A binding site that mixes exposed hydrophobic side chains with charges of both signs poses a chemical problem: a binder must cover the nonpolar surface without stripping water from charged groups that it cannot partner. The target here, a bacterial DUF3872 domain-containing protein, presented such a site on its β-strands and adjoining loops, and the binder was a nanobody (VHH). All structures and binding effects described below were computed, not measured.

Target sequence: MKSKSTFIAFAILILFFGAQCQKEFTVPEELIGVWVTDDPKYVDHPFEIKKDTLIFEQGLGYFDFDVFPIVDLEKMDEDGNTLYIIHYLIRAGRKFEFSFYYTPTEGGVIRFKNQPEMKWTKKKS

Starting nanobody: EVQLVESGGGLVQAGESLRLSCAASGSGLDIQAAGWYRQPPGKQREGVAAITSSDRIRYAESVKGRFAISKANAKNTVYLQMNSLRPEDTAVYYCKVATRLDEYWGQGTQVTVSS

The predicted pose of the binder on its target:
Amino acid sequence: MKSKSTFIAFAILILFFGAQCQKEFTVPEELIGVWVTDDPKYVDHPFEIKKDTLIFEQGLGYFDFDVFPIVDLEKMDEDGNTLYIIHYLIRAGRKFEFSFYYTPTEGGVIRFKNQPEMKWTKKKS
Amino acid sequence: EVQLVESGGGLVQAGESLRLSCAASGSGLDIQAAGWYRQPPGKQREGVAAITSSDRIRYAESVKGRFAISKANAKNTVYLQMNSLRPEDTAVYYCKVATRLDEYWGQGTQVTVSS
Repeated sequence: MKSKSTFIAFAILILFFGAQCQKEFTVPEELIGVWVTDDPKYVDHPFEIKKDTLIFEQGLGYFDFDVFPIVDLEKMDEDGNTLYIIHYLIRAGRKFEFSFYYTPTEGGVIRFKNQPEMKWTKKKS
Repeated sequence: EVQLVESGGGLVQAGESLRLSCAASGSGLDIQAAGWYRQPPGKQREGVAAITSSDRIRYAESVKGRFAISKANAKNTVYLQMNSLRPEDTAVYYCKVATRLDEYWGQGTQVTVSS
């Protein structure tokens, strides 16, 4: 059985099932907080995860905090790593994804898939 | 619908202080972030100070140490304390409030600092 062909067929069937109802979700307490990094490129870009809200500092030189509603959350295991996918809305109602790996050690560590060497930790109160 | 009422602007001499207030009205407000922006004469609007619901604060470099942003959550009000005012602080000051779903802007209050 060819896994790629099976995935394509399942994707088509998943789209058919994807017409089903809304999901209920709960943002895990381990994710809630302000997340910071020591990387010089991103030290000014903390993000905050709340029960129903994401808050970002966008871009170098941007002043604003961007506020977005969370509308879904997925949790998956990938080769022993926890992957979270947070679905959120931007203005005009378009849906975006915020994806990261989470490691529970040392009060929690977030790492992004496309920047796995950059460590994000919770800011202490 | 959310409405913002700004107050506290006016004409002052250099070195004096003003306190701006931005009161948000509306039921069920869920304010996640708020800030102050200013538009100097003939220039683009620029950020001055911002605060989140978790008290994360940012200031423009030109106002650090002179301005202080704060909030009173029970009153849905955001404040900007402006000390040691300079003529270059002359601008229309706007408040912005962000909820989960939308952003709201005040109509602006004039601050004029004479030398």

Residues are numbered sequentially along each chain, not by an antibody convention. In the starting model, the binder's second complementarity-determining region (CDR2) lay over target Phe63 and Phe65, CDR1 reached target Lys50 and Val67, and CDR3 extended to target Asp52, Pro69 and Arg91. Each design was made from, and compared with, the parent sequence, meaning the best sequence up to that point.

## Design 1

Consider S53Q with R100Y: relative to the parent sequence, predicted affinity was greatly lowered. Binder Ser53 had hydrogen-bonded to target Lys50. Binder Arg100 had held target Asp52 through a salt bridge and a hydrogen bond to its backbone, while resting against Thr53 and Pro69. The variant could not be placed reliably on the target, so its contacts offered no explanation, although tyrosine cannot supply that salt bridge.

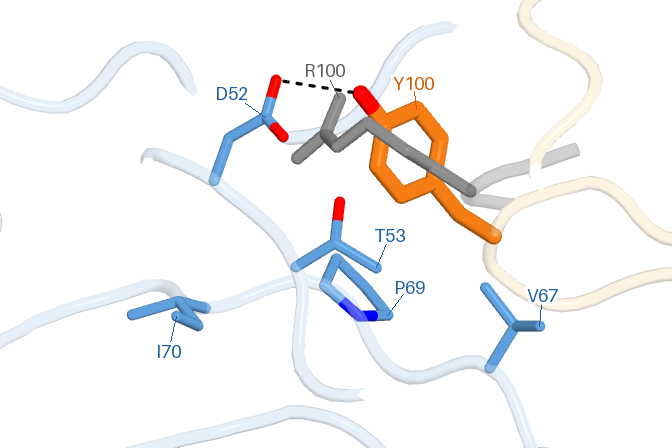
R100Y, with the old side chain in gray, the new one in orange, and target Asp52, Thr53, Val67, Pro69 and Ile70 in blue. In every panel, a dashed line is a polar contact in that particular model; a bond that most other predictions lack is treated as absent in the text.

## Design 2

The I51L/S53T/R100K variant showed poorer predicted binding. Binder Lys100 kept the salt bridge to target Asp52 but lost the backbone hydrogen bond and the Pro69 contact, suggesting that charge alone did not replace arginine's broad guanidinium group. Binder Thr53 exchanged target Lys50 for a hydrogen bond to Glu57 and packing against Val34, Glu48 and Ile55. Binder Leu51 made no persistent contact, and binder Ala50 and Arg58 came away from target Phe65.

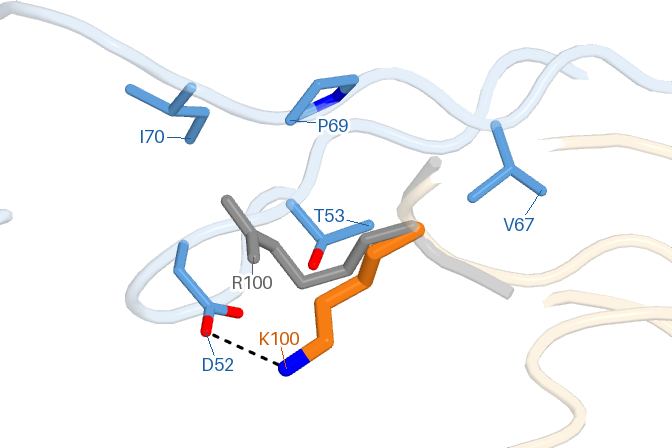
R100K beside target Asp52, Thr53 and Pro69.

## Design 3

Together, I51M, K96R and R100H made modelled binding weaker. Binder Met51 only grazed target Phe65, as isoleucine had, and binder Arg96 preserved the salt bridge to target Asp64. The likelier cost lay with binder His100, short and mostly neutral, which touched target Thr53 but no longer engaged Asp52 or Pro69. Binder Leu101 also lost its contact with that proline.

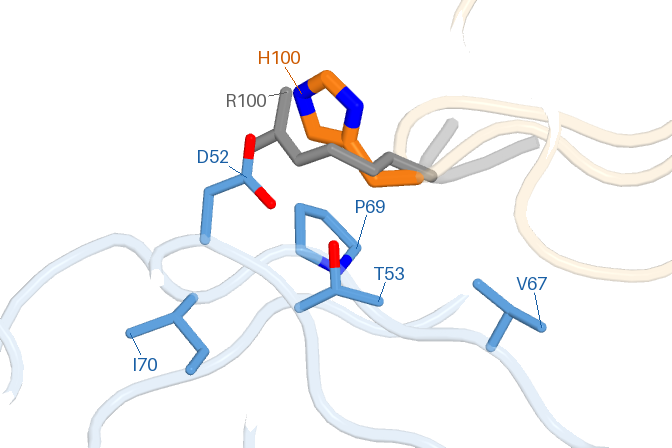
R100H with target Asp52, Thr53 and Pro69.

## Design 4

As a variant of the parent sequence, Q32M/A98G/R100Y was predicted to be a far weaker binder. No dependable binding geometry emerged. In the parent, binder Gln32 had hydrogen-bonded to target Lys50, binder Ala98 had touched target Val67, and binder Arg100 had paired with target Asp52. The mutations removed the amide, methyl group and charge involved, and their effects could not be separated.

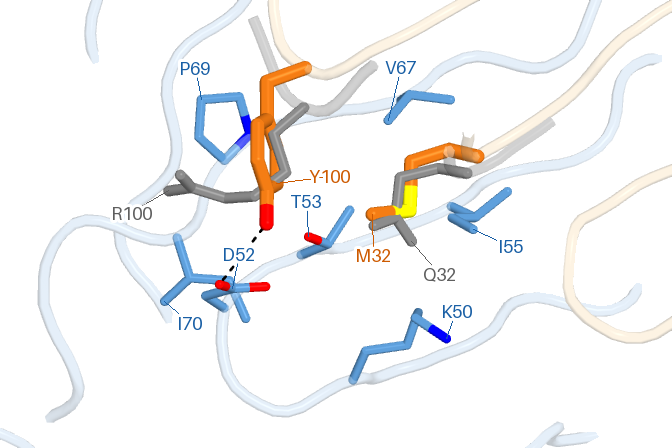
R100Y and Q32M near target Lys50, Asp52, Thr53, Val67 and Pro69.

## Design 5

With A33M, R58D and Y59F, computed affinity fell far below that of the parent sequence. Binder Arg58 had formed a salt bridge with target Glu57 and a hydrogen bond to the Tyr62 backbone. Aspartate still lay against target Phe63 and Phe65 but put a negative charge beside Glu57, a plausible source of repulsion. Binder Met33 kept the contact with target Phe65, and binder Phe59 remained peripheral.

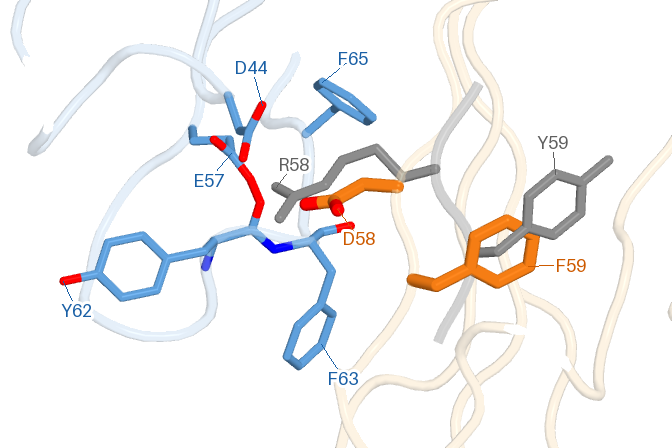
R58D and Y59F near target Glu57, Tyr62, Phe63 and Phe65.

## Design 6

The R58N/E103D variant showed better predicted binding and became the parent sequence. Binder Asn58 gave up the salt bridge to target Glu57 but hydrogen-bonded to the backbone of target Phe63, staying against that residue and Phe65. The shorter binder Asp103 kept the salt bridge to target Arg91 and no longer lay near target Asp66, which may have eased repulsion. New hydrogen bonds also joined the binder Thr99 backbone to target Arg91, and binder Arg100 to the target Ile70 backbone. Either mutation could have supplied the gain.

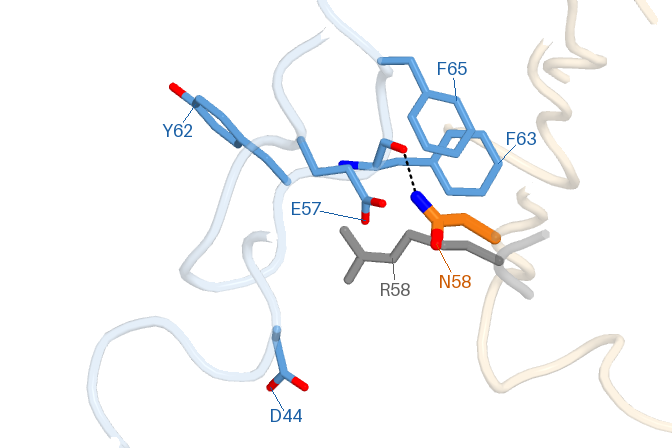
R58N among target Glu57, Tyr62, Phe63 and Phe65.

## Design 7

T52I and R100E made predicted binding much weaker. Binder Thr52 had rested on target Phe65, and binder Arg100 had engaged target Asp52, Pro69, Ile70 and Arg91. Glutamate would be expected to repel Asp52, but the variant's placement was too uncertain to confirm this or to assess the isoleucine.

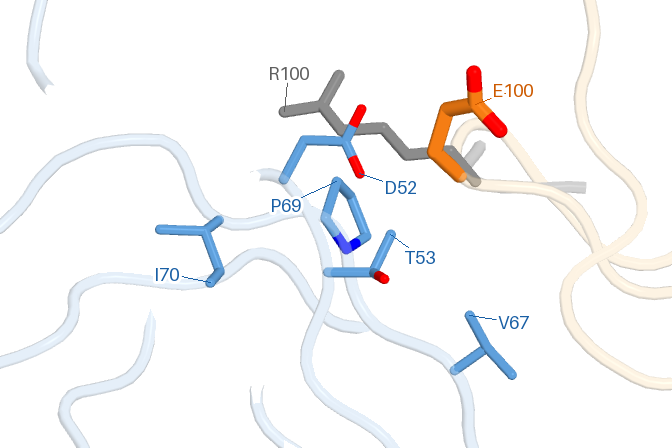
R100E beside target Asp52, Pro69 and Ile70.

## Design 8

Compared with the parent sequence, R56I/Y59W/R100Y was a far weaker binder in the model. Binder Ile56 kept arginine's packing against target Val34, Pro46 and Phe65 but lost the salt bridges to Glu48 and Glu57. Binder Tyr100 lay against target Thr53 and Pro69 without engaging Asp52, while binder Trp59 only brushed target Phe63. Nonpolar contact apparently did not make up for the lost charge pairing.

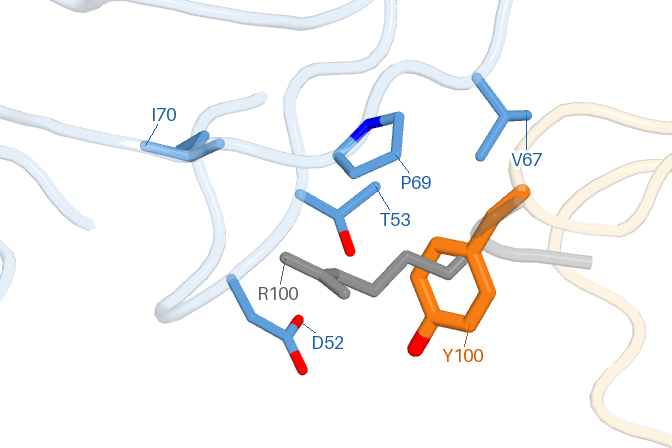
R100Y with target Asp52, Thr53, Pro69 and Ile70.

## Design 9

Consider A33S, S54T and D103L: expected affinity was sharply lowered relative to the parent sequence. Binder Ala33 had lightly touched target Phe65 and Val67, binder Ser54 had hydrogen-bonded to target Glu48, and binder Asp103 had paired with target Arg91. Leucine cannot form that ion pair, but without a reliable model of the complex the cause remained open.

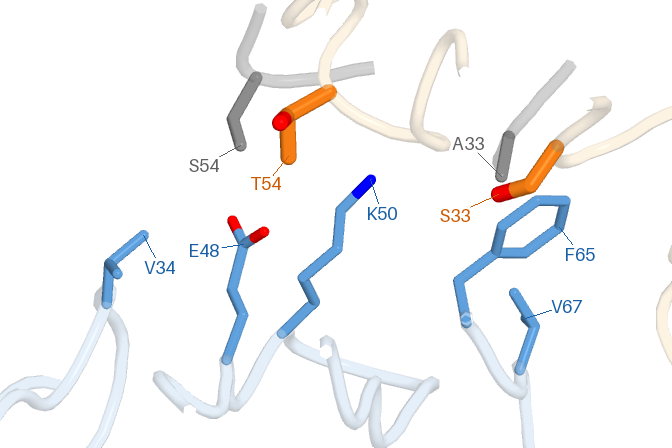
S54T and A33S near target Glu48, Lys50, Phe65 and Val67.

## Design 10

The I51S/T52P/D103W variant showed much poorer computed binding and had no well-defined position on the target. Binder Ile51 had scarcely reached target Phe65, whereas binder Thr52 had packed against it. Serine and proline may have distorted CDR2, and tryptophan removed the charge that had paired with target Arg91.

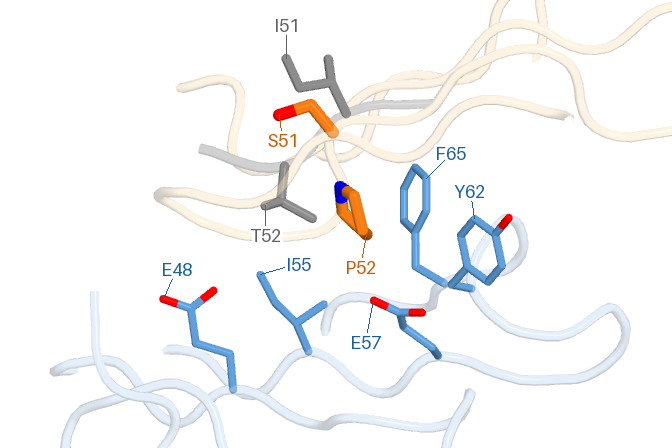
T52P and I51S near target Ile55, Glu57 and Phe65.

## Design 11

Q32F, N58R and L101F left predicted binding about the same, and the parent sequence was retained. Binder Phe32 traded a hydrogen bond to target Lys50 for broader packing across Lys50, Thr53, Ile55 and Val67, and binder Ser53 also lost its bond to that lysine. Binder Arg58 kept asparagine's contacts and added a bond to the target Tyr62 backbone, while binder Phe101 met target Pro69 as leucine had. Gains and losses may have cancelled.

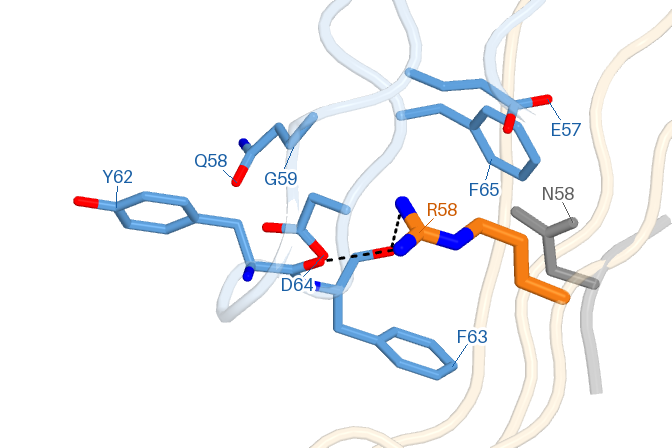
N58R among target Glu57, Tyr62, Phe63 and Phe65.

## Design 12

As a variant of the parent sequence, A33V/S53D/A98M was predicted to be a stronger binder, and all three mutations were carried forward. Binder Val33 packed against target Phe65 and Val67, which alanine had only skimmed, and binder Met98 maintained the contact with Val67. Binder Asp53 turned a hydrogen bond with target Lys50 into a salt bridge, although it lay near the like-charged target Glu48. Better hydrophobic filling and the new ion pair were both plausible contributors.

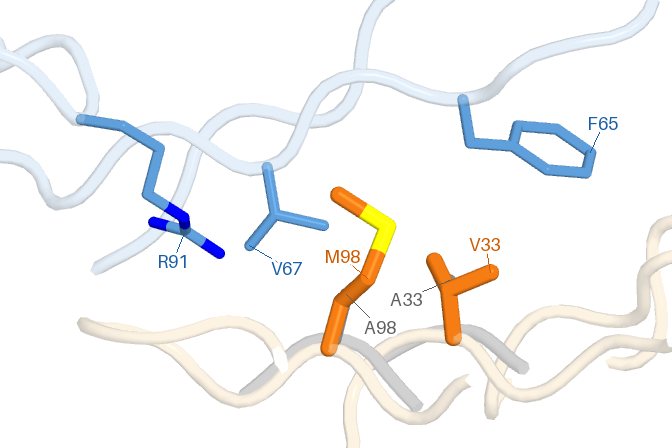
A98M and A33V with target Phe65, Val67 and Arg91.

## Design 13

With Q32E, N58A and M98G, modelled affinity was lowered relative to the new parent sequence. Binder Glu32 gained a salt bridge to target Lys50 but approached the acidic target Asp52. Binder Ala58 kept its contacts with the target phenylalanines while losing the hydrogen bond to the Phe63 backbone, and binder Gly98 no longer covered target Val67. These costs seemingly outweighed the added charge pairing, which also linked binder Lys96 to target Asp64.

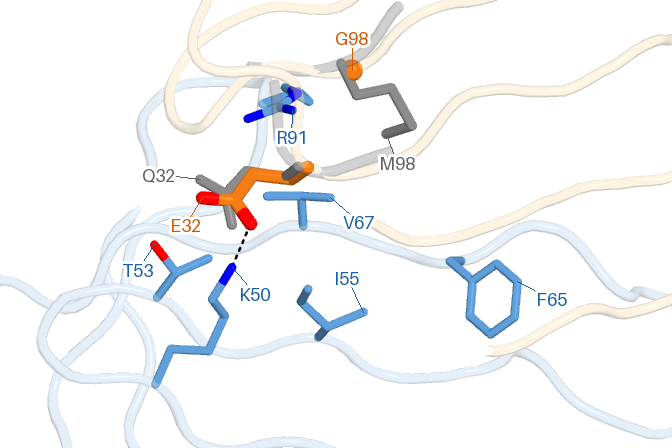
Q32E and M98G near target Lys50, Thr53, Val67 and Arg91.

## Design 14

The R56Y/T99S variant showed far poorer predicted binding. Binder Tyr56 lay against target Pro46 and Phe65 but could not reproduce arginine's salt bridges to Glu48 and Glu57. Binder Ser99 lost the backbone hydrogen bond to target Arg91, and binder Val33 and Asn58 lost their respective links to target Val67 and the Phe63 backbone. The disturbance thus appeared to spread beyond the mutated positions.

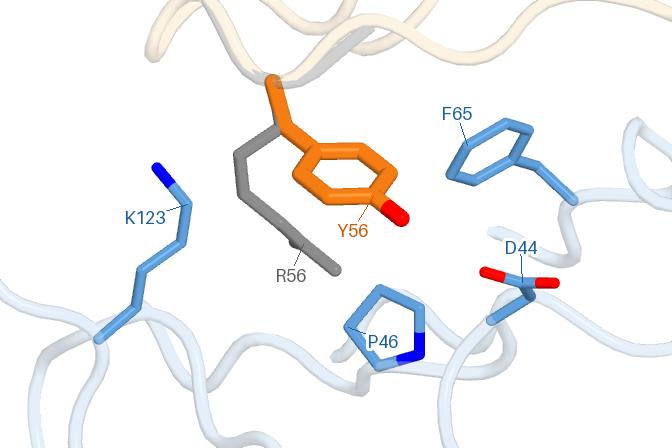
R56Y near target Asp44, Pro46 and Phe65, with the old binder superimposed on the new pose.

## Design 15

Q32L, R56K and L101D made computed binding stronger, and this design became the parent sequence. Binder Leu32 replaced glutamine's hydrogen bond with packing against target Lys50 and Thr53, while still touching Val67. Binder Lys56 lost the salt bridge to target Glu48 but kept that to Glu57, and gained contact with Pro46 and a hydrogen bond to the Asp44 backbone. Binder Asp101 largely withdrew from target Pro69 and Arg91, suggesting that leucine's contacts there were dispensable. No single mutation could be credited.

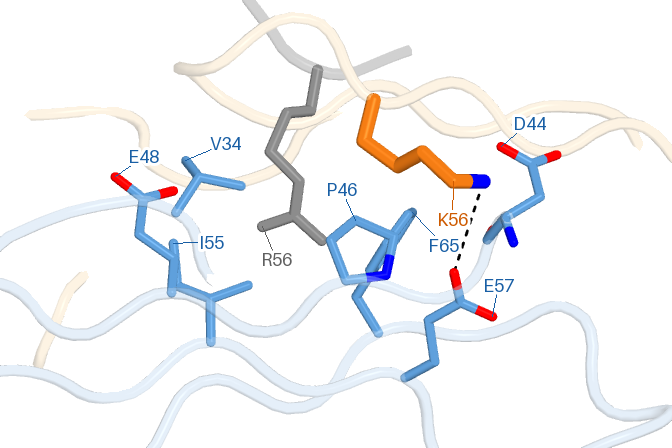
R56K among target Asp44, Pro46, Glu48, Glu57 and Phe65.

## Design 16

Against the parent sequence, D53N/R100K was a weaker binder by prediction and was not retained. Binder Asn53 hydrogen-bonded to target Glu48 in place of the salt bridge to Lys50. Binder Lys100 still paired with target Asp52 and touched Pro69, but lacked arginine's hydrogen bonds to the Asp52 and Ile70 backbones. Either loss could have explained the decline.

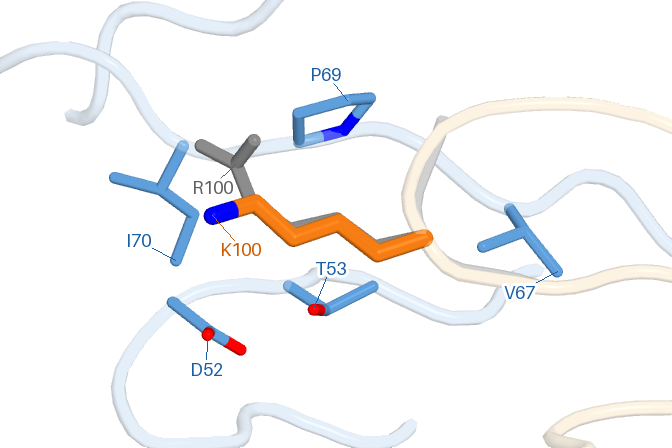
R100K beside target Asp52, Pro69 and Ile70.

## Resulting sequence and site preferences

Design 15 was the best overall and was predicted to bind far better than the starting nanobody, with a confidently modelled interface. It carried Q32L, A33V, S53D, R56K, R58N, A98M, L101D and E103D.

Final nanobody: EVQLVESGGGLVQAGESLRLSCAASGSGLDILVAGWYRQPPGKQREGVAAITDSDKINYAESVKGRFAISKANAKNTVYLQMNSLRPEDTAVYYCKVMTRDDDYWGQGTQVTVSS

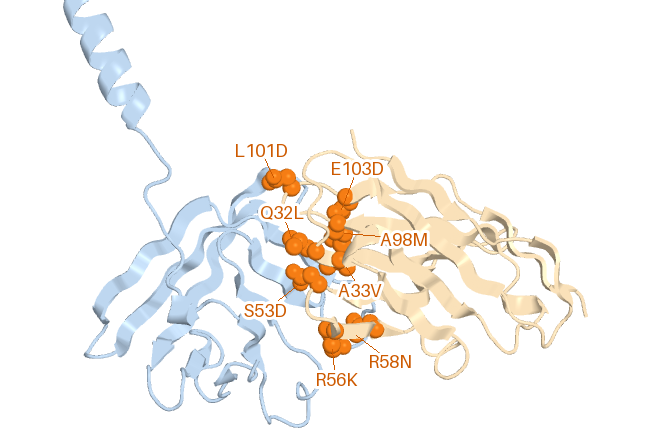
The final complex, with the target in pale blue, the binder in pale orange and side chains that differ from the start as orange spheres.

Because mutations always came in groups, preferences at individual positions were inferred. The predictions favored nonpolar cover for the exposed strands, with binder Leu32, Val33 and Met98 around target Val67, and binder Val33, Tyr37, Ala50 and Thr52 over the patch formed by target Phe63 and Phe65. Binder position 58 suited a side chain able to hydrogen-bond to the target backbone, either asparagine or arginine.

Around this center, the predictions favored complementary charges: binder Asp53 for target Lys50, lysine or arginine at binder position 56 for target Glu57, and binder Asp103 for target Arg91. Binder Arg100 both paired with target Asp52 and bonded to the nearby backbone, and every design that replaced it, even with lysine, fared worse. Binder position 101 was more tolerant. The predictions disfavored designs with an acid at binder position 58, glycine at 98, or an uncharged hydrophobic or aromatic side chain in place of the charge at 56, 100 or 103.